# Side-chain edits to a nanobody against 5-hydroxyisourate hydrolase

This site on 5-hydroxyisourate hydrolase posed a mixed chemical problem. Its strands presented leucines and a proline beside histidines and an arginine, while neighbouring loops exposed glutamines and backbone groups. A binder had to cover nonpolar surface without leaving buried polar atoms unpaired. All structures and binding effects described here, however plausible, were computed rather than measured.

Target sequence: MKKTASLLMLTTLAFAPAAFSAPAGTLSVHILDQQTGMPPSDVTVTLEKQQQDKWTPIASGKTDHDGRIKSLYPEDQDMQPGVYKVAFKTADYFHGKKLDSFFPEIPVLFTVTRTNEKLHIPLLLSQYGYSTYKGS

Starting nanobody: EVQLVESGGGLVQTGGSLRLSCTASGSTSDFILWGWYRQVPGTQYELVAGIILEVMKRYEDSVKGRFTISRDNAKNTLYLQMNSLKPEDTGMYYCAGYGDDGEPGSWGQGTQVTVSS

Predicted complex (target, then binder):
């Protein structure tokens, strides 16, 4: 009638530095003003998803000093497959430089085919033309 | 990471010609825009000529018909042929390459072009 209790090893929870990975399904955008070679900061970009014949607002952001929005899709949500639209609000950028803009804004429709697909949408911008493509 | 080195600048009379070269020290296959910018003192940089998505050539309006951009992928070299030069073309000419959106643009140190009347 003697049970030898082995000492329970109490492991202390050490806080390791939080290792952050890039959010899954992160949508990023980048603007380059090809006329000056400089990235526009403070340009508004909006994101919408097509749902039932309507565009549903998802997010809005402003470009940073490198002309980027690194995570336009909300980081705490899964990005579902569907048709999306980013709208680059570029007219105010040119008007602030006292330049004309042919485009009031630049909408880009694209298809997401996998949940949390990592996507990048660059914009090579000028007053009277632009180029966009599926980035890496 | 890619280094760009310009050459071919110099002093030339009005109506003369120069050919600028820009040699890359690494792969340029990722360049989405590879072009020539110039800065006239007291102004912002302006695109003089560029090759976009390897195929589309763009020229600043004041150089159309006088300047020709080309690239030689085997030599990793971008060229700017400048004909019928004017005093207004005087400035520092920079080669710049912008790769996939994950990287900042690469700029050379510049080559001076001076057009005398």
């Amino acid at each position: 009638m003697k049970k030898t209790a082995s000492l329970l090893m109490l492991t202390t929870l050490a806080f390791a530095p939080a290792a952050f990975s890039a959010p899954a399904g992160t949508l990023s955008v980048h603007i380059l003003d090809q006329q000056t070679g400089m990235p526009p900061s403070d340009v508004t970009v909006t994101l919408e998803k097509q749902q039932q014949d309507k565009w549903t607002p998802i997010a809005s952001g402003k470009t940073d000093h490198d002309g980027r929005i690194k995570s336009l899709y909300p980081e705490d949500q899964d990005m579902q497959p569907g048709v999306y639209k980013v709208a680059f609000k570029t007219a105010d950028y040119f008007h602030g430089k006292k330049l004309d803009s042919f485009f009031p804004e630049i909408p880009v429709l694209f298809t997401v085919t996998r949940t949390n697909e990592k996507l990048h949408i660059p914009l090579l911008l000028s007053q009277y033309g632009y180029s966009t493509y599926k980035g890496s | 990471e890619v280094q760009l080195v310009e050459s071919g600048g110099g002093l030339v009379q009005t109506g003369g010609s120069l050919r600028l070269s820009c040699t890359a020290s690494g792969s340029t296959s990722d360049f989405i825009l590879w072009g020539w910018y110039r800065q006239v003192p007291g102004t912002q940089y302006e695109l003089v000529a560029g090759i976009i998505l390897e195929v589309m050539k763009r020229y600043e309006d004041s150089v159309k018909g006088r300047f020709t951009i080309s690239r030689d992928n085997a030599k990793n070299t971008l060229y700017l042929q400048m004909n019928s030069l004017k005093p207004e073309d005087t400035g520092m000419y920079y080669c710049a390459g912008y790769g996939d959106d994950g990287e900042p643009g690469s700029w050379g140190q510049g080559t001076q072009v001076t057009v005398s009347s």

Numbering ran sequentially along each chain, without an antibody scheme. The starting nanobody served as the current lead until a variant displaced it.

## 1. Positions 101 and 102

The first variant carried tyrosine in place of Asp101 and arginine in place of Gly102, both in CDR3. The Asp101 backbone had hydrogen-bonded to target Arg68, which Gly102 grazed. The variant ranked far lower than the starting nanobody and could not be placed reliably. Removing an acid and adding a cation beside Arg68 may have caused repulsion.

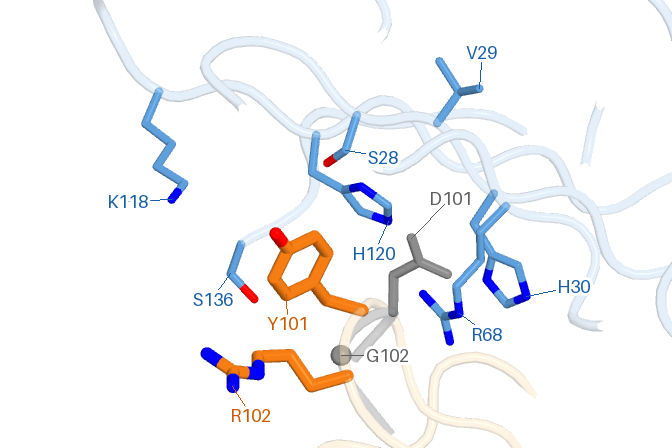
Tyrosine in place of Asp101 and arginine in place of Gly102 near target Arg68, with old side chains gray, new ones orange and target residues blue. These views use one predicted model apiece and draw its polar contacts as dashes; a bond that most other predictions lack is treated as absent in the text.

## 2. Position 33

Threonine was put in place of Leu33, a CDR1 residue in light contact with target Leu32 and Gln34. This variant underperformed badly in silico. No dependable binding geometry emerged, and the sparse original contacts did not explain so large a loss.

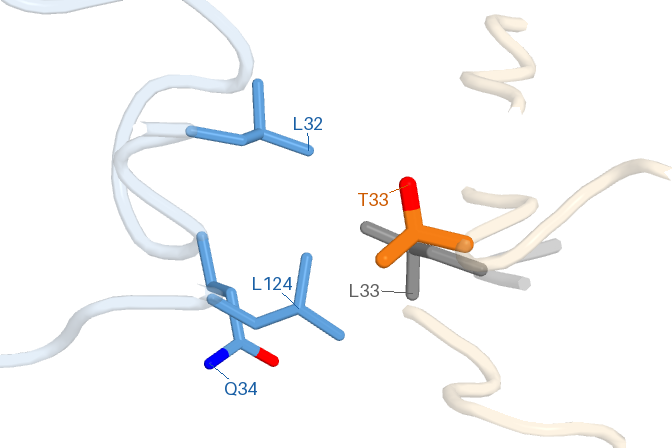
Threonine in place of Leu33, near target Leu32 and Gln34.

## 3. Position 33

Isoleucine in place of Leu33 altered the same marginal contact with target Leu32 and Gln34. The result was far inferior by the score, and its placement was uncertain. Since isoleucine and threonine both branch next to the backbone, leucine's shape may have mattered beyond its hydrophobicity.

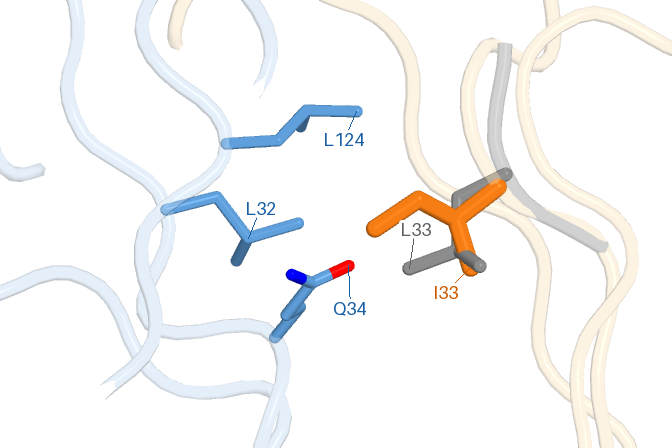
Isoleucine in place of Leu33, overlaid on the earlier pose near target Leu32 and Gln34.

## 4. Position 98

Threonine was introduced in place of Tyr98, which had reached from CDR3 to pack against target Leu32 and Gly37 and hydrogen-bond to the Gly37 backbone. The variant ranked lower and gave no reliable pose. Threonine kept a hydroxyl but was probably too short to make these contacts.

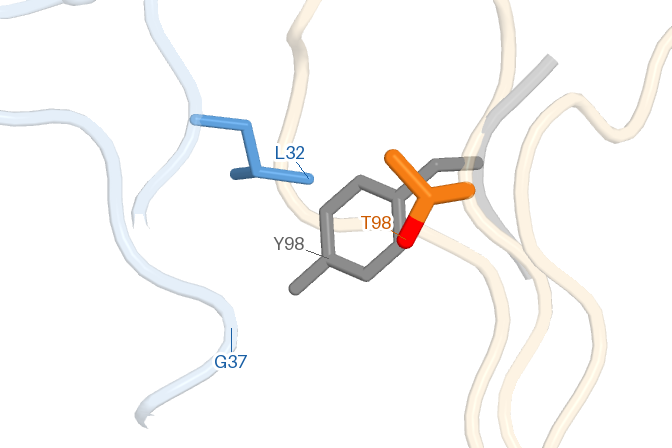
Threonine in place of Tyr98, near target Leu32 and Gly37.

## 5. Positions 98 and 101

Alanine in place of Tyr98 was combined with tryptophan in place of Asp101. The tyrosine had engaged target Leu32 and Gly37, and the aspartate target Arg68. The pair was markedly inferior by the score, with no trustworthy pose. Lost reach at 98, added bulk at 101, or both could have been responsible.

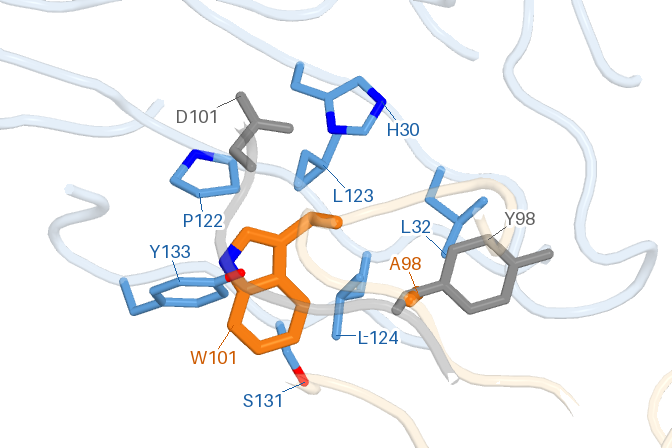
Alanine in place of Tyr98 and tryptophan in place of Asp101, overlaid on the earlier pose near target His30 and Leu32.

## 6. Position 103

Proline went in place of Glu103, a CDR3 residue with no consistent target contact. The variant outperformed the starting nanobody in silico and became the current lead. Pro103 rested against target His30, Leu32 and Pro39, and its backbone hydrogen-bonded to target Arg68. Binder Asp100 also gained contact with target Gly135. The ring probably supplied compact nonpolar surface while stiffening the loop.

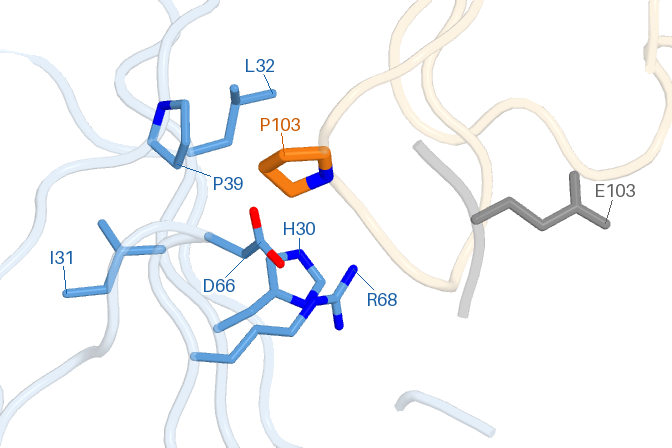
Proline in place of Glu103 near target His30, Leu32 and Pro39, with the old binder superposed on the new pose.

## 7. Positions 100 and 102

This CDR3 variant had leucine in place of Asp100 and aspartate in place of Gly102. Asp100 had touched target Gly135 and hydrogen-bonded to Ser136, while Gly102 had brushed target His30 and Arg68. It ranked lower than the current lead.

Leu100 packed among target His30, Leu32, Pro122 and Tyr133, and Asp102 formed a salt bridge with target Arg68. However, the binder shifted, and framework Tyr37 and Leu47 lost their hydrogen bonds to the target backbone at Gln34 and Gln35. Those losses may have outweighed the gains.

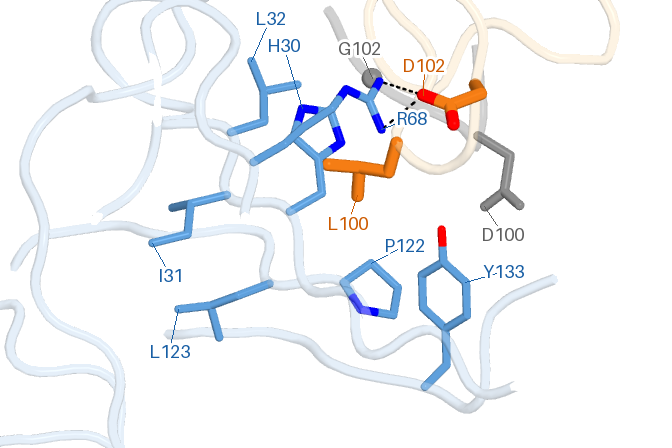
Leucine in place of Asp100 and aspartate in place of Gly102 near target His30 and Arg68, with the old binder superposed on the new pose.

## 8. Position 101

Histidine was put in place of Asp101, whose backbone had bonded to target Arg68. The variant underperformed in silico. His101 lay against target His120 and Ser136 and hydrogen-bonded to the latter's backbone. The cost apparently fell on its neighbours: binder Asp100 lost packing against target Gly135 and Ser136, and Pro103 against target Leu32.

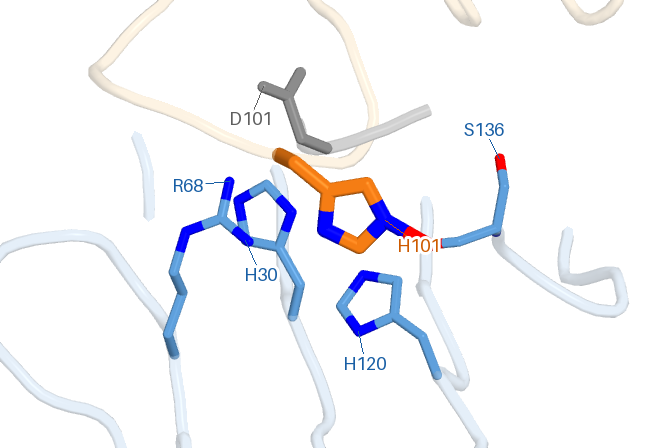
Histidine in place of Asp101, near target Arg68, His120 and Ser136.

## 9. Positions 52 and 103

Histidine in place of Ile52, in CDR2, accompanied lysine in place of Pro103. Ile52 had contacted target Leu124, and Pro103 target His30, Leu32 and Pro39. The variant ranked much lower and had no credible pose. Both edits put polar groups at largely nonpolar contacts, so either could have been responsible.

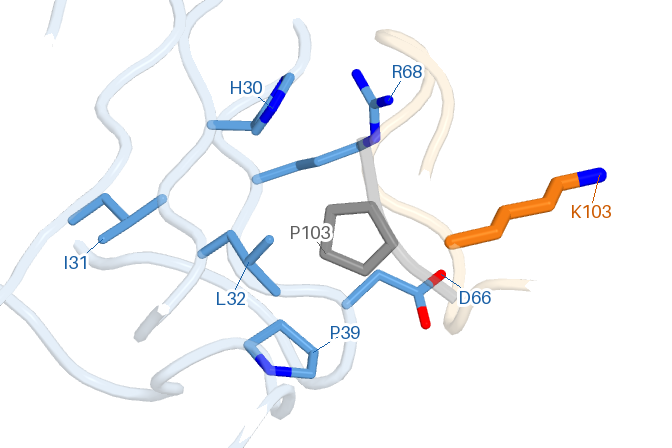
Lysine in place of Pro103, near target His30, Leu32 and Pro39.

## 10. Positions 32 and 100

Valine in place of Ile32, in CDR1, was paired with methionine in place of Asp100. Ile32 had covered target Leu124 and Tyr133, and Asp100 had engaged target Gly135 and Ser136. The variant was inferior by the score.

Val32 retained only target Leu124, while Met100 spread across target His30, Ile31, Leu32, Pro122 and Leu124. The binder shifted and lost the same framework hydrogen bonds as in variant 7, suggesting that a hydrophobic residue at 100 drew it out of position.

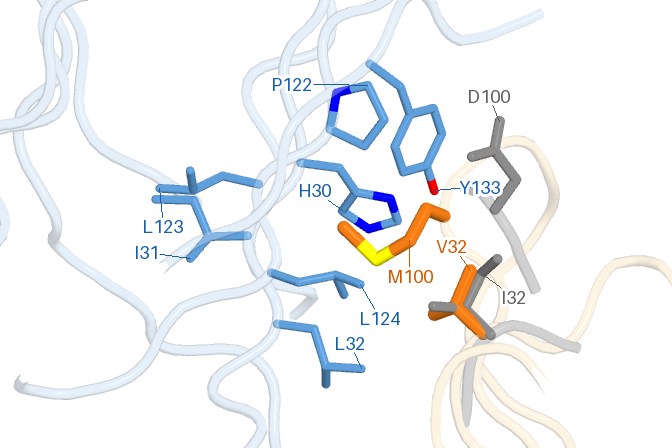
Valine in place of Ile32 and methionine in place of Asp100 near target Pro122 and Leu124, with the old binder superposed on the new pose.

## 11. Positions 56 and 100

Serine went in place of both Met56, which had skimmed target Ser131 from CDR2, and Asp100, the partner of target Gly135 and Ser136. The variant ranked lower. Ser56 made no lasting contact, and Ser100 kept a hydrogen bond to target Ser136 but lost the packing and the bond to its backbone. Serine may have been too small at either position.

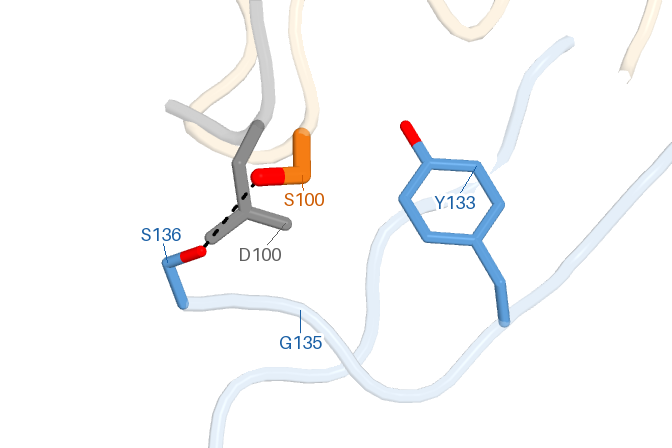
Serine in place of Asp100, near target Gly135 and Ser136.

## 12. Positions 32 and 56

Valine in place of Ile32 came with arginine in place of Met56. Ile32 had packed against target Leu124 and Tyr133, while Met56 had only just reached target Ser131. The pair was superior by the score, and both edits joined Pro103 in the current lead. Val32 kept both contacts, and Arg56 hydrogen-bonded to target Ser131. That bond from a long donor was a plausible cause, although neither edit was tested alone.

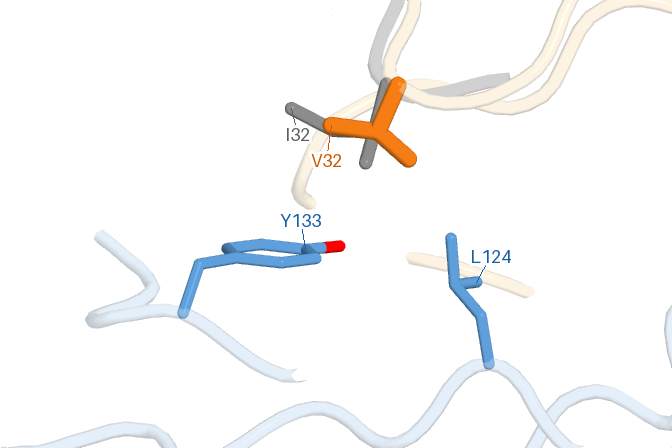
Valine in place of Ile32, near target Leu124 and Tyr133.

## 13. Positions 98 and 102

The edits were glutamine in place of Tyr98, the partner of target Leu32 and Gly37, and serine in place of Gly102, which had grazed target His30 and Arg68. The variant underperformed severely in silico. Gln98 kept target Leu32 but lost Gly37, Ser102 found no stable partner, and binder Asp100 lost contacts with target Gly135 and Ser136. The missing bond to Gly37 or reduced loop flexibility may have contributed.

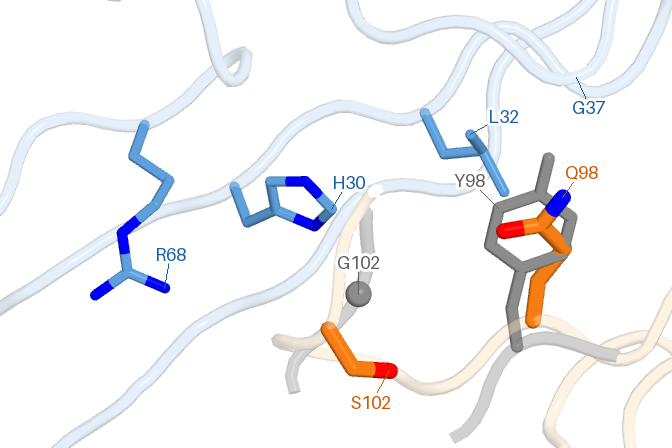
Glutamine in place of Tyr98 and serine in place of Gly102, near target Leu32, Gly37 and Arg68.

## 14. Positions 52 and 98

Methionine in place of Ile52 was combined with lysine in place of Tyr98. Ile52 had lightly touched target Gln34, Leu124 and Ser131, and Tyr98 had held target Leu32 and Gly37. The variant ranked far lower. Met52 packed against target Gln34, while Lys98 kept only target Leu32. The bond from position 98 to Gly37 was again missing, a likely factor that could not be separated from the methionine.

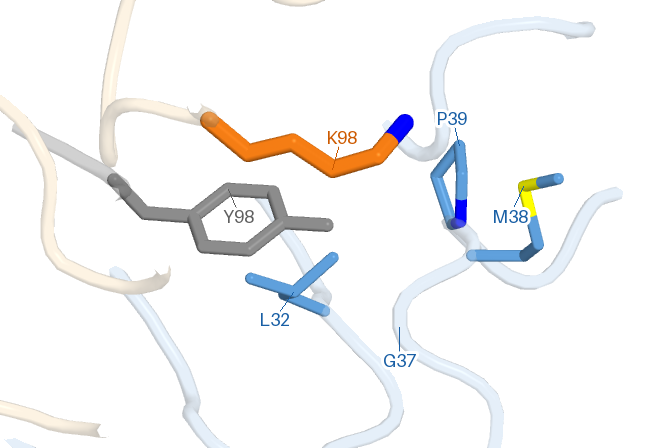
Lysine in place of Tyr98, near target Leu32 and Gly37.

## 15. Position 98

Arginine was put in place of Tyr98, which had contacted target Leu32 and bonded to the Gly37 backbone. The variant ranked higher and became the current lead.

Arg98 preserved both interactions. The binder shifted, so that its Leu33 packed against target Leu32 and its Tyr37 reached target Met38, trading a bond to the target backbone at Gln34 for one at Gly37. Given the lysine variant, the reach and hydrogen-bonding geometry of arginine's flat guanidinium group seemed a better explanation than charge alone.

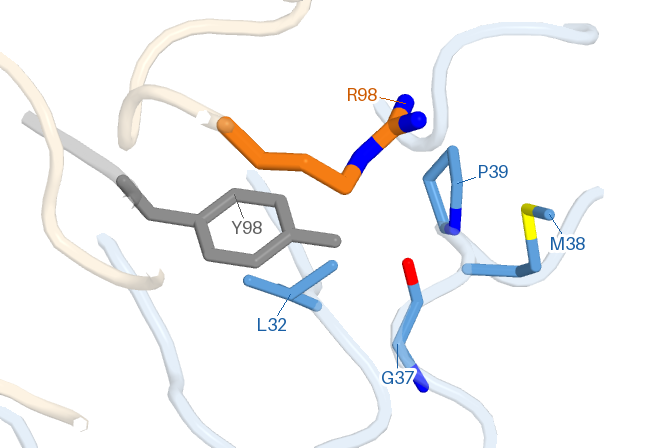
Arginine in place of Tyr98, near target Leu32, Gly37 and Met38.

## 16. Position 53

Valine went in place of Leu53, a CDR2 residue resting on target Leu124. The variant was inferior by the score. Val53 scarcely reached that leucine, binder Arg56 lost its bond to target Ser131, and binder Leu47 left target Gly37. The shorter side chain probably loosened the fit.

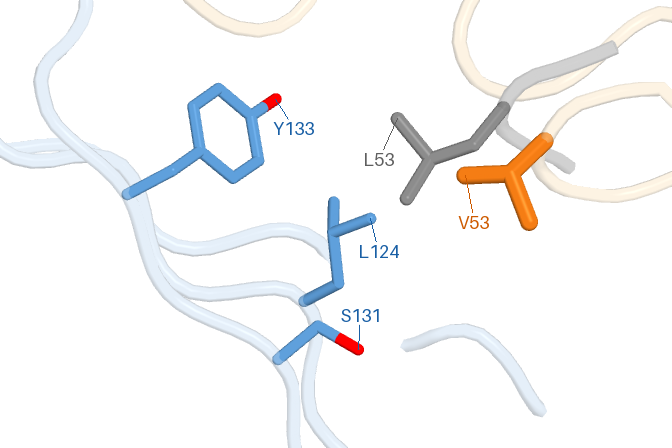
Valine in place of Leu53, near target Leu124 and Ser131.

## 17. Position 101

Histidine was again put in place of Asp101, which by then formed a salt bridge with target Arg68 and touched target His120. The variant ranked far lower than the current lead. His101 contacted target His120 and Ser136 but bonded to Arg68 only through its own backbone. Losing the charge pair may explain the larger penalty than in variant 8.

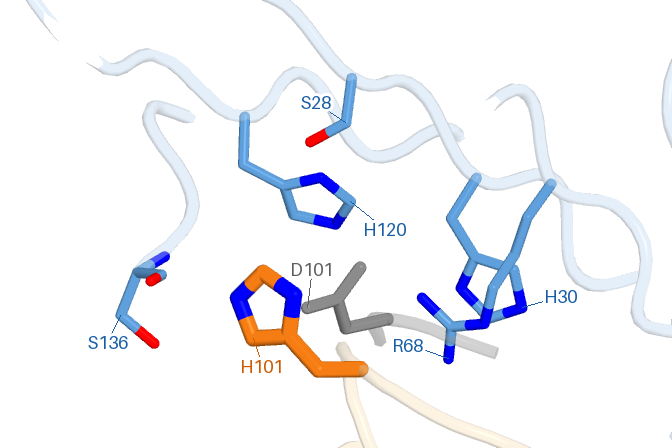
Histidine in place of Asp101, near target Arg68, His120 and Ser136.

## The resulting design and what the predictions favored

Variant 15 was the best overall, carrying Val32, Arg56, Arg98 and Pro103. It ranked far higher than the starting nanobody, although its interface was predicted with only moderate confidence.

Final sequence: EVQLVESGGGLVQTGGSLRLSCTASGSTSDFVLWGWYRQVPGTQYELVAGIILEVRKRYEDSVKGRFTISRDNAKNTLYLQMNSLKPEDTGMYYCAGRGDDGPPGSWGQGTQVTVSS

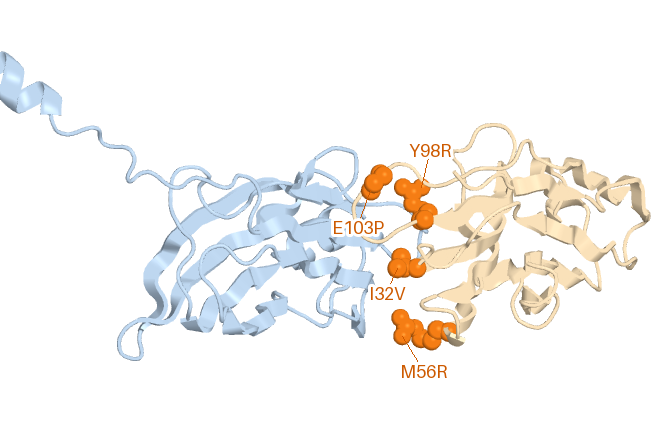
The final complex, with the target pale blue, the binder pale orange and side chains that differ from the start as orange spheres.

In CDR3, the predictions favored a long residue at 98, preferably arginine, that could both cover target Leu32 and bond to the target Gly37 backbone. They also favored proline at 103 and aspartates at 100 and 101, with Gly102 retained. In the final model, Asp100 bonded to target Tyr133 and, through its backbone, to target His30 and His120, while Asp101 paired with target Arg68.

Elsewhere, the preferred design set nonpolar Val32 and Leu53 against target Leu124, Leu33 against target Leu32 and Ile52 against target Gln34, with the long donor Arg56 reaching target Gln34 and Ser131. Framework Tyr37, Tyr45, Leu47 and Trp107 covered the target loop from Thr36 to Met38.

Single edits argued against branching next to the backbone at binder position 33, shortening 53 or 98, and histidine at 101. Paired edits argued, less directly, against hydrophobic residues at 100, where extra packing came with a displaced binder and a lower rank.